Scientist: The target is a Knr4/Smi1-like domain-containing protein from Streptomyces.

Target sequence: MWRGLIEASGAGRSCPPADPAVLQRVEQSLGHPLPPELSALLLQTDGIEGPYGEGLVWPAEQILKNNETFRTDPQTRSLYRPFVSLLFIGDNGGGDQFALLRACERADVHVWDHETDERSPVAPDLAGYVRRALESGGEDWYRQP

Starting minibinder: MNLIKAFFRMRAAKERIRQLKRAGRLTAEDMELLREIRRETRDMSPEVAREALEEFIEKILRR

Predicted starting complex, target first:
């Protein structure tokens, strides 16, 4: 499913599947499971690149590293409201980051606007997020015109 | 440069690259180099990532 969607877009790049053992280590280090849709994605493609090399979905080890930084880095914590409720999964290549809510039963994707610290829903699920991002031609499709 | 300024300039660099692509000034090799740069800088500071994008842009413009 995921690899076909990426290839059909003509805009993205898929990656080799993640090792399930790596996903287990990532979950252990984060202290919580990955959302099921994200795990399923990573087992088919360990990340998704956008048309200009954006990390639309980061590889599993990068997800771990980046979330540890967002959750713990003192400089970041002094500038922004806490990120504890978010699981960051990718970026727009220009500084904005995309996240899932950790405790939410819904798989809504949110954007964190790095300039304003706003956290806004932008897609109803991971598939919708990937499709919109790949169809955008690299534009910030989630911003007002 | 603080974190916010670095993010602002990274957005501008991305937009400039998009403009070069639309103008037909990026080859397939240029796009593969861009992907490589993005992969290599993804876990570096925003300043390093931005500088790499600006160097990429300058390489294209000098051609």
């Amino acid at each position: 499913m995921w690899r076909g969607l990426i290839e059909a877009s003509g805009a993205g790049r898929s990656c080799p599947p993640a090792d399930p053992a790596v996903l287990q280590r990532v979950e252990q280090s984060l202290g919580h499971p990955l959302p099921p849709e994200l795990s399923a994605l990573l087992l088919q493609t360990d990340g998704i690149e956008g048309p200009y090399g954006e990390g639309l979905v980061w590889p599993a080890e990068q997800i771990l590293k980046n979330n540890e930084t967002f959750r713990t880095d003192p400089q970041t914590r002094s500038l922004y409201r806490p990120f504890v409720s978010l699981l960051f999964i990718g970026d727009n290549g220009g500084g904005d980051q995309f996240a899932l809510l950790r405790a939410c039963e819904r798989a809504d994707v949110h954007v964190w606007d790095h300039e304003t610290d706003e956290r806004s829903p932008v897609a109803p699920d991971l598939a919708g997020y990937v499709r919109r991002a790949l169809e955008s031609g690299g534009e910030d499709w989630y911003r007002q015109p | 440069m603080n974190l916010i300024k670095a993010f602002f300039r990274m957005r501008a660099a991305k937009e400039r690259i998009r403009q070069l692509k639309r103008a037909g000034r990026l080859t397939a090799e240029d796009m593969e180099l861009l992907r490589e740069i993005r992969r290599e800088t993804r876990d570096m500071s925003p300043e390093v990532a931005r500088e790499a994008l600006e160097e990429f842009i300058e390489k294209i413009l000098r051609r």

Colleague: All structures and binding outcomes here are computational estimates, and none has been measured.

Scientist: The first trial is Arg11Glu + Arg38Met. Binder Arg11 forms salt bridges with target Asp96, Glu115 and Asp140, while binder Arg38 hydrogen-bonds to the target backbone at Tyr52 and Gly93. What happens?

Colleague: The pair is predicted to impair binding. Glu11 hydrogen-bonds to target Asn92 and Gly95 but sits near negatively charged Asp140. Met38 only rests against target Gly53, as its side chain cannot donate arginine's hydrogen bonds. Either edit could be responsible.

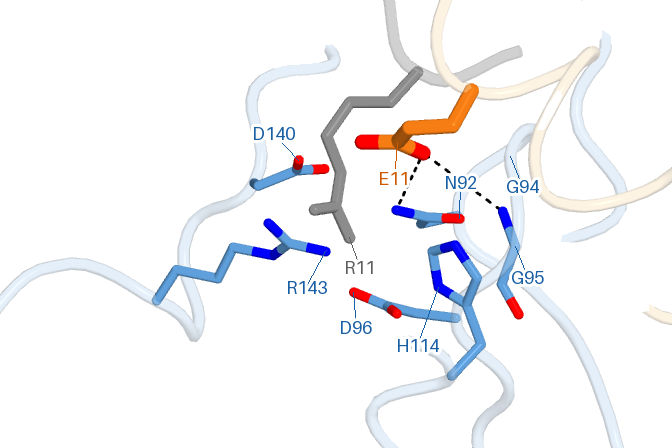
Arg11Glu, with the old side chain gray, the new one orange, and target residues including Asn92, Asp96 and Asp140 blue. The close-ups each come from a single predicted structure, whose polar contacts are dashed; the text counts only contacts that most of the models share.

Scientist: What about Leu34Phe + Arg42Ile? Binder Leu34 touches target Tyr52, and Arg42, in a binder loop, contacts target Trp58, Gln62 and the Gly53 backbone.

Colleague: That is computed to be unfavorable. Phe34 still meets target Tyr52, but Ile42 reaches only Gln62. Losing arginine's reach and its hydrogen bond to the target backbone is a plausible cause.

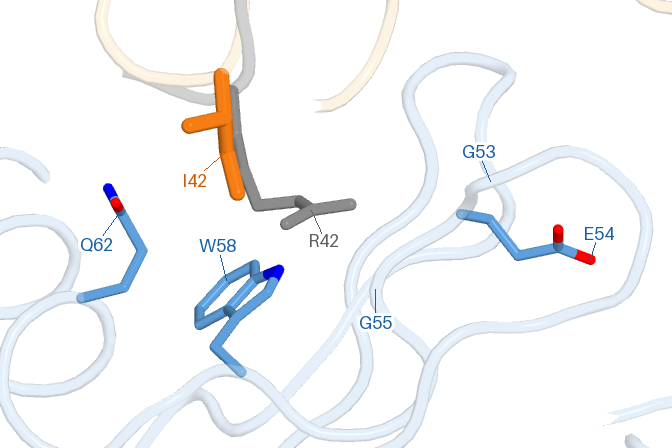
Arg42Ile beside target Gly53, Trp58 and Gln62.

Scientist: And Phe7Tyr + Arg11Glu? In the binder's first helix, Phe7 lies against target Gly95, Trp112 and His114, and Arg11 has its acidic partners, with target Arg143 nearby.

Colleague: This is predicted to improve binding greatly and becomes the baseline. Tyr7 adds target Tyr80, Glu11 hydrogen-bonds to target Asn92 and the Gly95 backbone, and binder Leu3 and Ile4 gain packing on a target helix. Glu11 also appears in the unfavorable first trial, so the difference may come from adding Tyr7, keeping Arg38, or both.

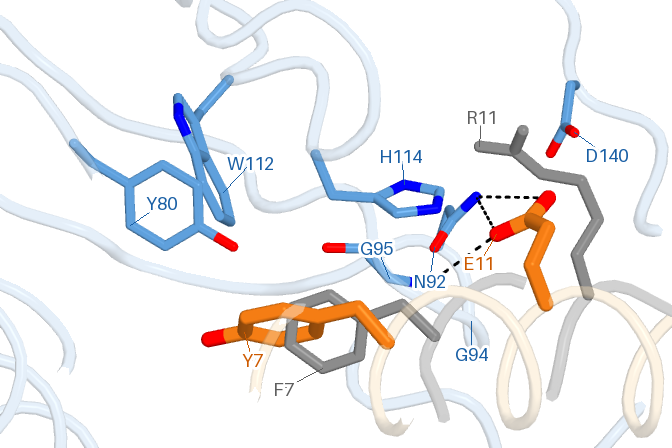
Phe7Tyr + Arg11Glu among target Tyr80, Asn92, Gly95, Trp112 and His114.

Scientist: Next is Arg18Lys + Arg35His. Binder Arg18 pairs with target Glu139. Binder Arg35 pairs with target Glu49 but lies close to the target's positive Arg13.

Colleague: Predicted binding is about the same, so the baseline stays. Lys18 preserves the salt bridge, and His35 hydrogen-bonds to target Arg13 and Glu49. Both may be adequate substitutes, or their effects may cancel.

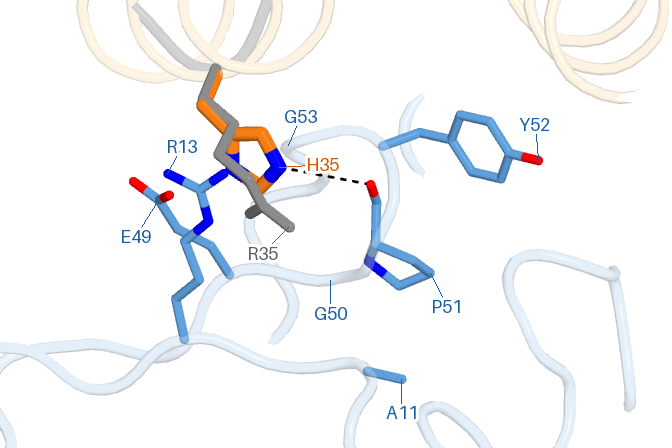
Arg35His near target Arg13, Glu49 and Pro51.

Scientist: How does Ala6Gly + Phe8Arg fare? Binder Ala6 has no consistent target contact, and Phe8 only grazes target His114 and Glu115.

Colleague: It is computed to be strongly unfavorable. Neither position changes its contacts much, though binder Tyr7 loses target Tyr80. Glycine's flexibility may destabilize the first helix, which contacts alone would not reveal.

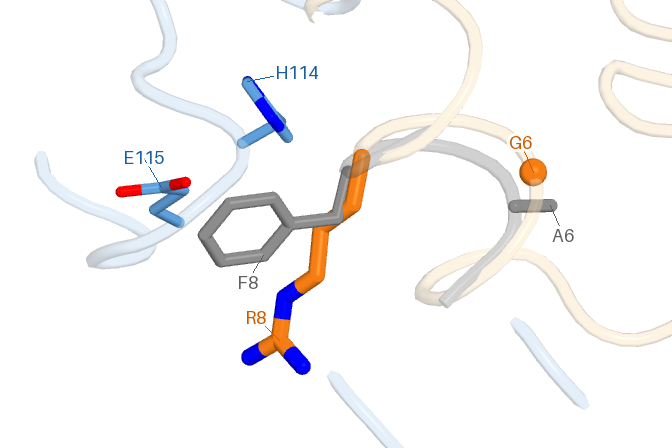
Ala6Gly + Phe8Arg with target His114 and Glu115.

Scientist: What of Lys21Met + Glu32Asp? Binder Lys21 leans on target Tyr52, and binder Glu32 forms a salt bridge with target Arg13.

Colleague: The pair is predicted to impair binding severely. Met21 still touches Tyr52, but Asp32 has no lasting partner, and binder Arg35 loses its bridge to target Glu49. Aspartate keeps the charge yet is one carbon shorter, perhaps too short to reach Arg13.

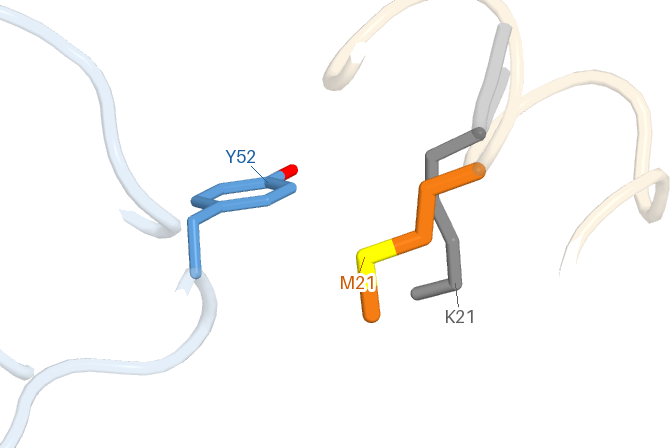
Lys21Met next to target Tyr52.

Scientist: Then Met1Ser + Arg35His? Met1, at the binder's tip, makes no stable contact. Arg35, in its second helix, meets target Arg13, Glu49 and the backbone of Gly50 and Pro51.

Colleague: This is computed to be favorable, and both edits join the baseline. Ser1 touches target Leu79, while His35 hydrogen-bonds to target Arg13 and nestles against Glu49, Tyr52 and Gly53. Mostly neutral histidine may relieve repulsion from Arg13, but it brings no gain alongside Arg18Lys, so it cannot take sole credit.

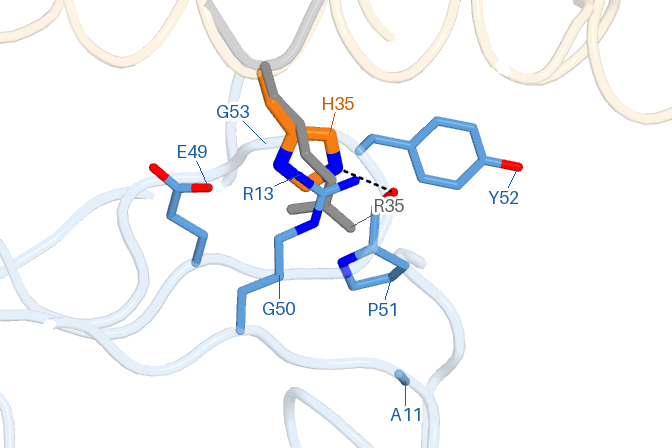
Arg35His with target Arg13, Glu49, Tyr52 and Gly53.

Scientist: Consider Ile4Leu + Arg42Asp. Binder Ile4 touches target Leu79. Binder Arg42 now bridges to target Glu49, bonds to the Gly53 backbone and lies along Gly55, Trp58 and Gln62.

Colleague: Those edits are predicted to impair binding greatly. Leu4 touches target Leu79 and Tyr80, but Asp42 retains only a bond from its backbone to target Asn66. It also puts negative charge near target Asp91, which probably compounds the lost contacts.

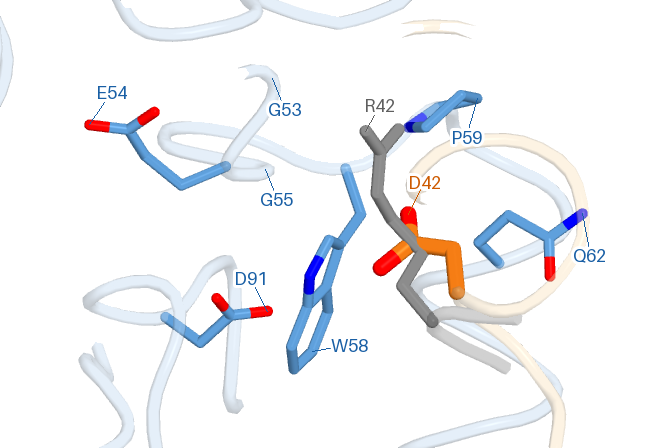
Arg42Asp near target Gly53, Trp58, Gln62 and Asp91.

Scientist: What does Phe8Arg + Arg18Lys do? Binder Phe8 now rests on target His114 and Glu115, and Arg18 engages target Tyr52, Gly137, Gly138 and Glu139.

Colleague: It is computed to be roughly neutral and is not carried forward. Arg8 forms a salt bridge with target Glu115, and Lys18 keeps the one with Glu139, so lysine seems sufficient there. Tolerance of Arg8 here also points toward Ala6Gly as the earlier problem, although the baseline differs.

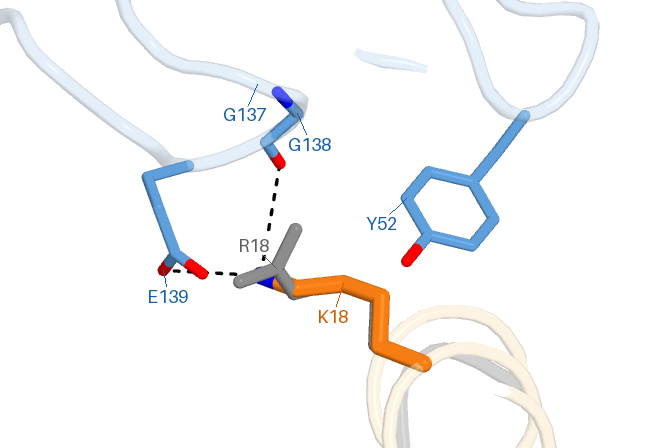
Arg18Lys beside target Tyr52, Gly137, Gly138 and Glu139.

Scientist: And Ile17Leu + Arg38Val? Binder Ile17 contacts target Tyr52, while Arg38 links the backbones of two target loops, at Tyr52 and Gly93.

Colleague: The combination is computed to be highly unfavorable. Leu17 keeps Tyr52, but Val38 touches only target Gly53. Valine cannot make those links and is a poorer helix former, either of which could contribute.

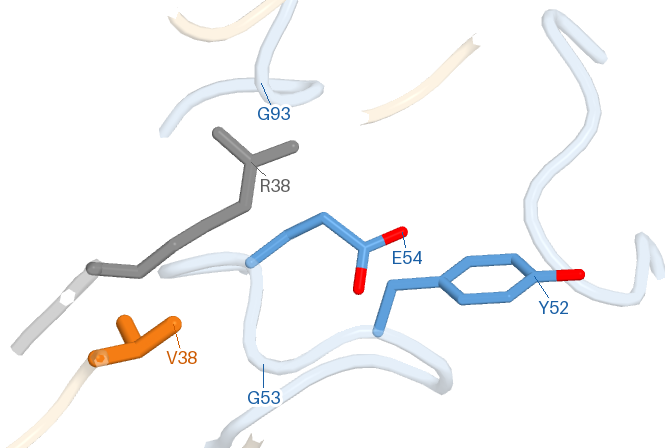
Arg38Val with target Tyr52, Gly53 and Gly93.

Scientist: How about Ile17Leu + Arg39Met? Binder Ile17 again starts on target Tyr52, and binder Arg39 forms a salt bridge with target Glu49, close to Arg13.

Colleague: It is predicted to impair binding sharply. Leu17 hardly reaches Tyr52, and Met39 keeps only its backbone's bond to target Gln62. The missing salt bridge may matter, but Leu17 is shared with the previous trial and could be costly itself.

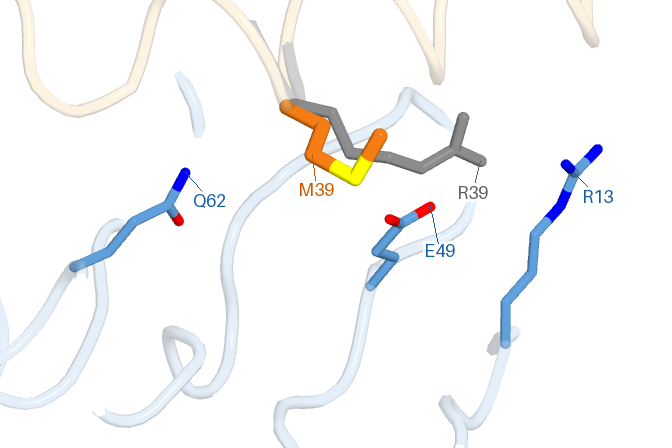
Arg39Met near target Arg13, Glu49 and Gln62.

Scientist: Take Met10Tyr + Arg18Leu. Binder Met10 covers target Gly94, and Arg18 bonds to target Glu139 and the backbone of Gly137 and Gly138.

Colleague: That is computed to be very unfavorable. Tyr10 gains a hydrogen bond to the target's Gly93 backbone, while Leu18 keeps its packing but has no polar bonds. Since lysine is tolerated at binder position 18, losing the positive charge is a likely cause, though the bulkier Tyr10 may contribute.

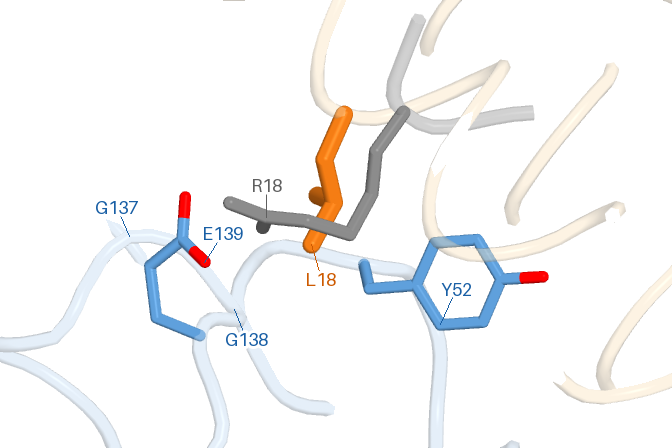
Arg18Leu among target Tyr52, Gly137, Gly138 and Glu139.

Scientist: What happens with Leu3Val + Arg38Glu? Binder Leu3 sits on target Gln75, Thr76 and Leu79, and Arg38 bonds to target Tyr52 and Gly93.

Colleague: The pair is predicted to impair binding greatly. The binder cannot be placed reliably, so its new contacts are unknown. On chemical grounds, glutamate should be a poor partner for the backbone oxygens that accept arginine's hydrogen bonds.

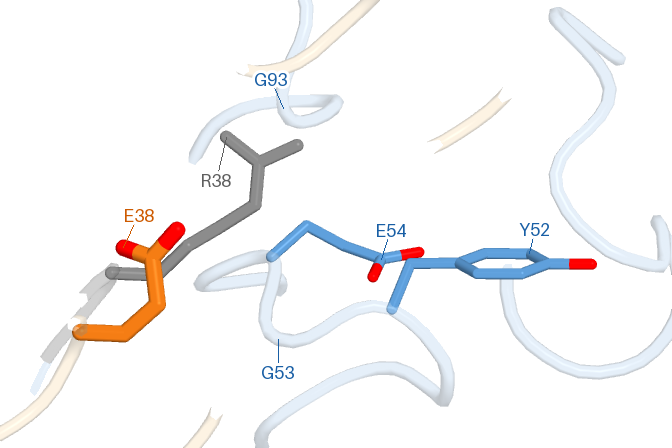
Arg38Glu with target Tyr52, Gly53, Glu54 and Gly93.

Scientist: And Ile4Leu + Arg39Leu? Binder Ile4 meets target Leu79, and Arg39 pairs with target Glu49.

Colleague: This is computed to be strongly unfavorable. Leu4 only brushes target Tyr80 and His114, and Leu39 loses Glu49. Both uncharged replacements for binder Arg39 accompany large losses, suggesting its salt bridge matters, although neither is tested alone.

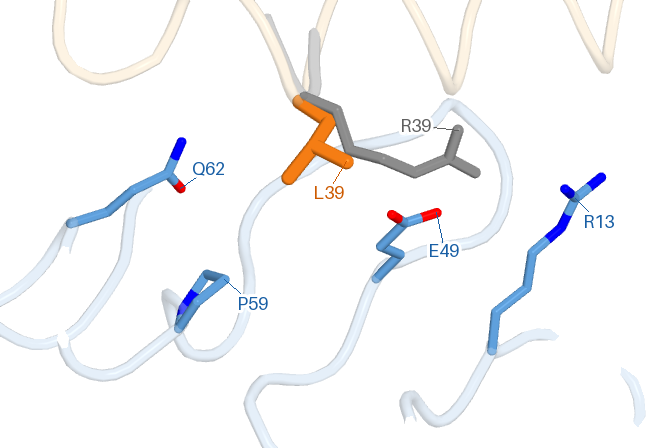
Arg39Leu beside target Arg13, Glu49, Pro59 and Gln62.

Scientist: What about Arg42Ser + Leu53His? Binder Arg42 spans target Glu49, Gly53 and Trp58. Leu53, in the binder's third helix, just skims target Gly93.

Colleague: These edits are predicted to impair binding severely. Ser42 offers only a bond from its backbone to target Gln62, and His53 has no persistent contact. Serine is probably too short to replace arginine, and histidine might also disturb the binder's own packing.

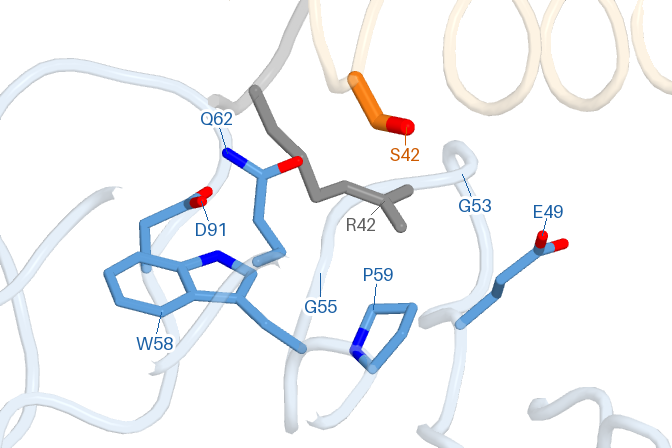
Arg42Ser near target Glu49, Gly53, Trp58 and Gln62.

Scientist: How does Met31Phe + Arg38Met do? Binder Met31 lies against target Tyr52, and Arg38 holds the target backbone at Tyr52 and Gly93.

Colleague: It is computed to be highly unfavorable. Phe31 retains Tyr52, while Met38 again touches only target Gly53. Every trial replacing binder Arg38 fares worse, whatever the accompanying edit, which suggests that its hydrogen bonds are important.

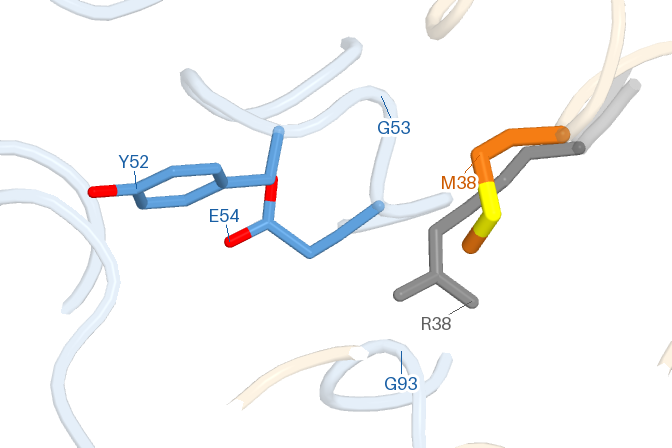
Arg38Met with target Tyr52, Gly53 and Gly93.

Scientist: And Phe8Arg + Lys14Ser? Binder Phe8 contacts target His114 and Glu115. Binder Lys14 lies along target Asn92, Gly93 and Gly94 and bridges to Asp140.

Colleague: Predicted binding is essentially unchanged, and the baseline stands. Arg8 pairs with target Glu115, while Ser14 scarcely reaches the loop. Either binder Lys14 matters less than its contacts suggest, or the new salt bridge compensates.

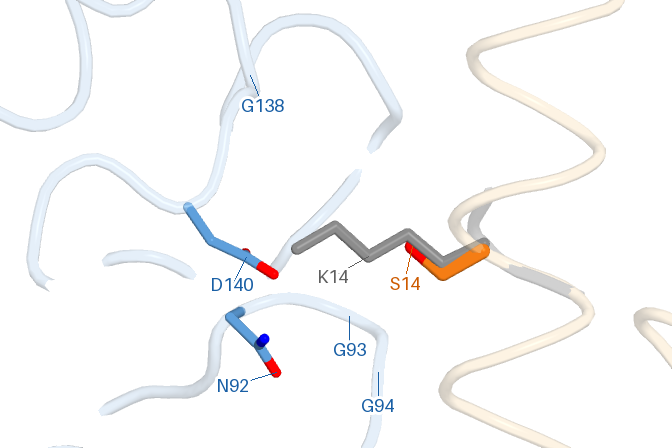
Lys14Ser beside target Asn92, Gly93, Gly94 and Asp140.

Scientist: Which design is best overall?

Colleague: The one carrying Met1Ser + Phe7Tyr + Arg11Glu + Arg35His. Together these edits are predicted to improve binding greatly over the start, with a confidently modelled interface.

Final sequence: SNLIKAYFRMEAAKERIRQLKRAGRLTAEDMELLHEIRRETRDMSPEVAREALEEFIEKILRR

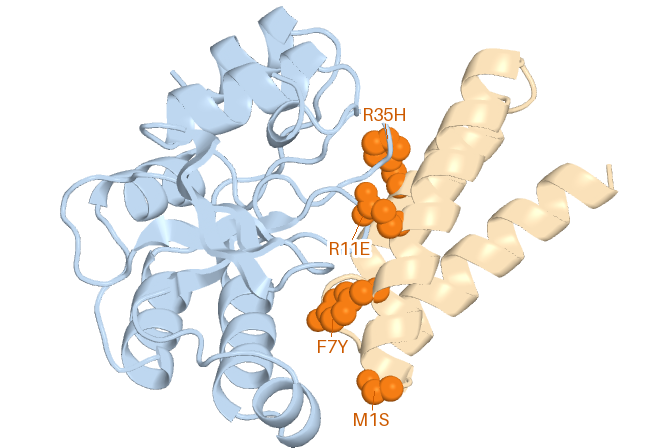
The whole final complex, with the target pale blue, the binder pale orange and the side chains that differ from the start as orange spheres.

Scientist: So what does this target want from a binder?

Colleague: The predictions favor long, positive hydrogen-bond donors facing its acidic, glycine-rich loops. Binder Arg38 links the target backbone at Tyr52 and Gly93, Arg42 reaches target Glu49, Gly53 and Trp58, and Arg39 also pairs with Glu49. At binder position 18, either arginine or lysine appears to suit target Glu139. Around target Arg13, the preference shifts to glutamate at binder position 32 and histidine at 35, the latter adopted together with Ser1.

On the binder's first helix, they favor Tyr7 against target Tyr80, Trp112 and His114, combined with Glu11 bonding to target Asn92 and Gly95. Hydrophobic binder Leu3 and Ile4 cover target Leu79, while binder Ile17, Lys21, Met31 and Leu34 surround target Tyr52. Binder positions 8 and 14 seem more forgiving.

They disfavor uncharged or acidic replacements at binder positions 38 and 42, loss of charge at 18 or 39, a shorter acid at 32 and, probably, glycine within the first helix. Because the edits all come in pairs, each single-position preference remains an inference.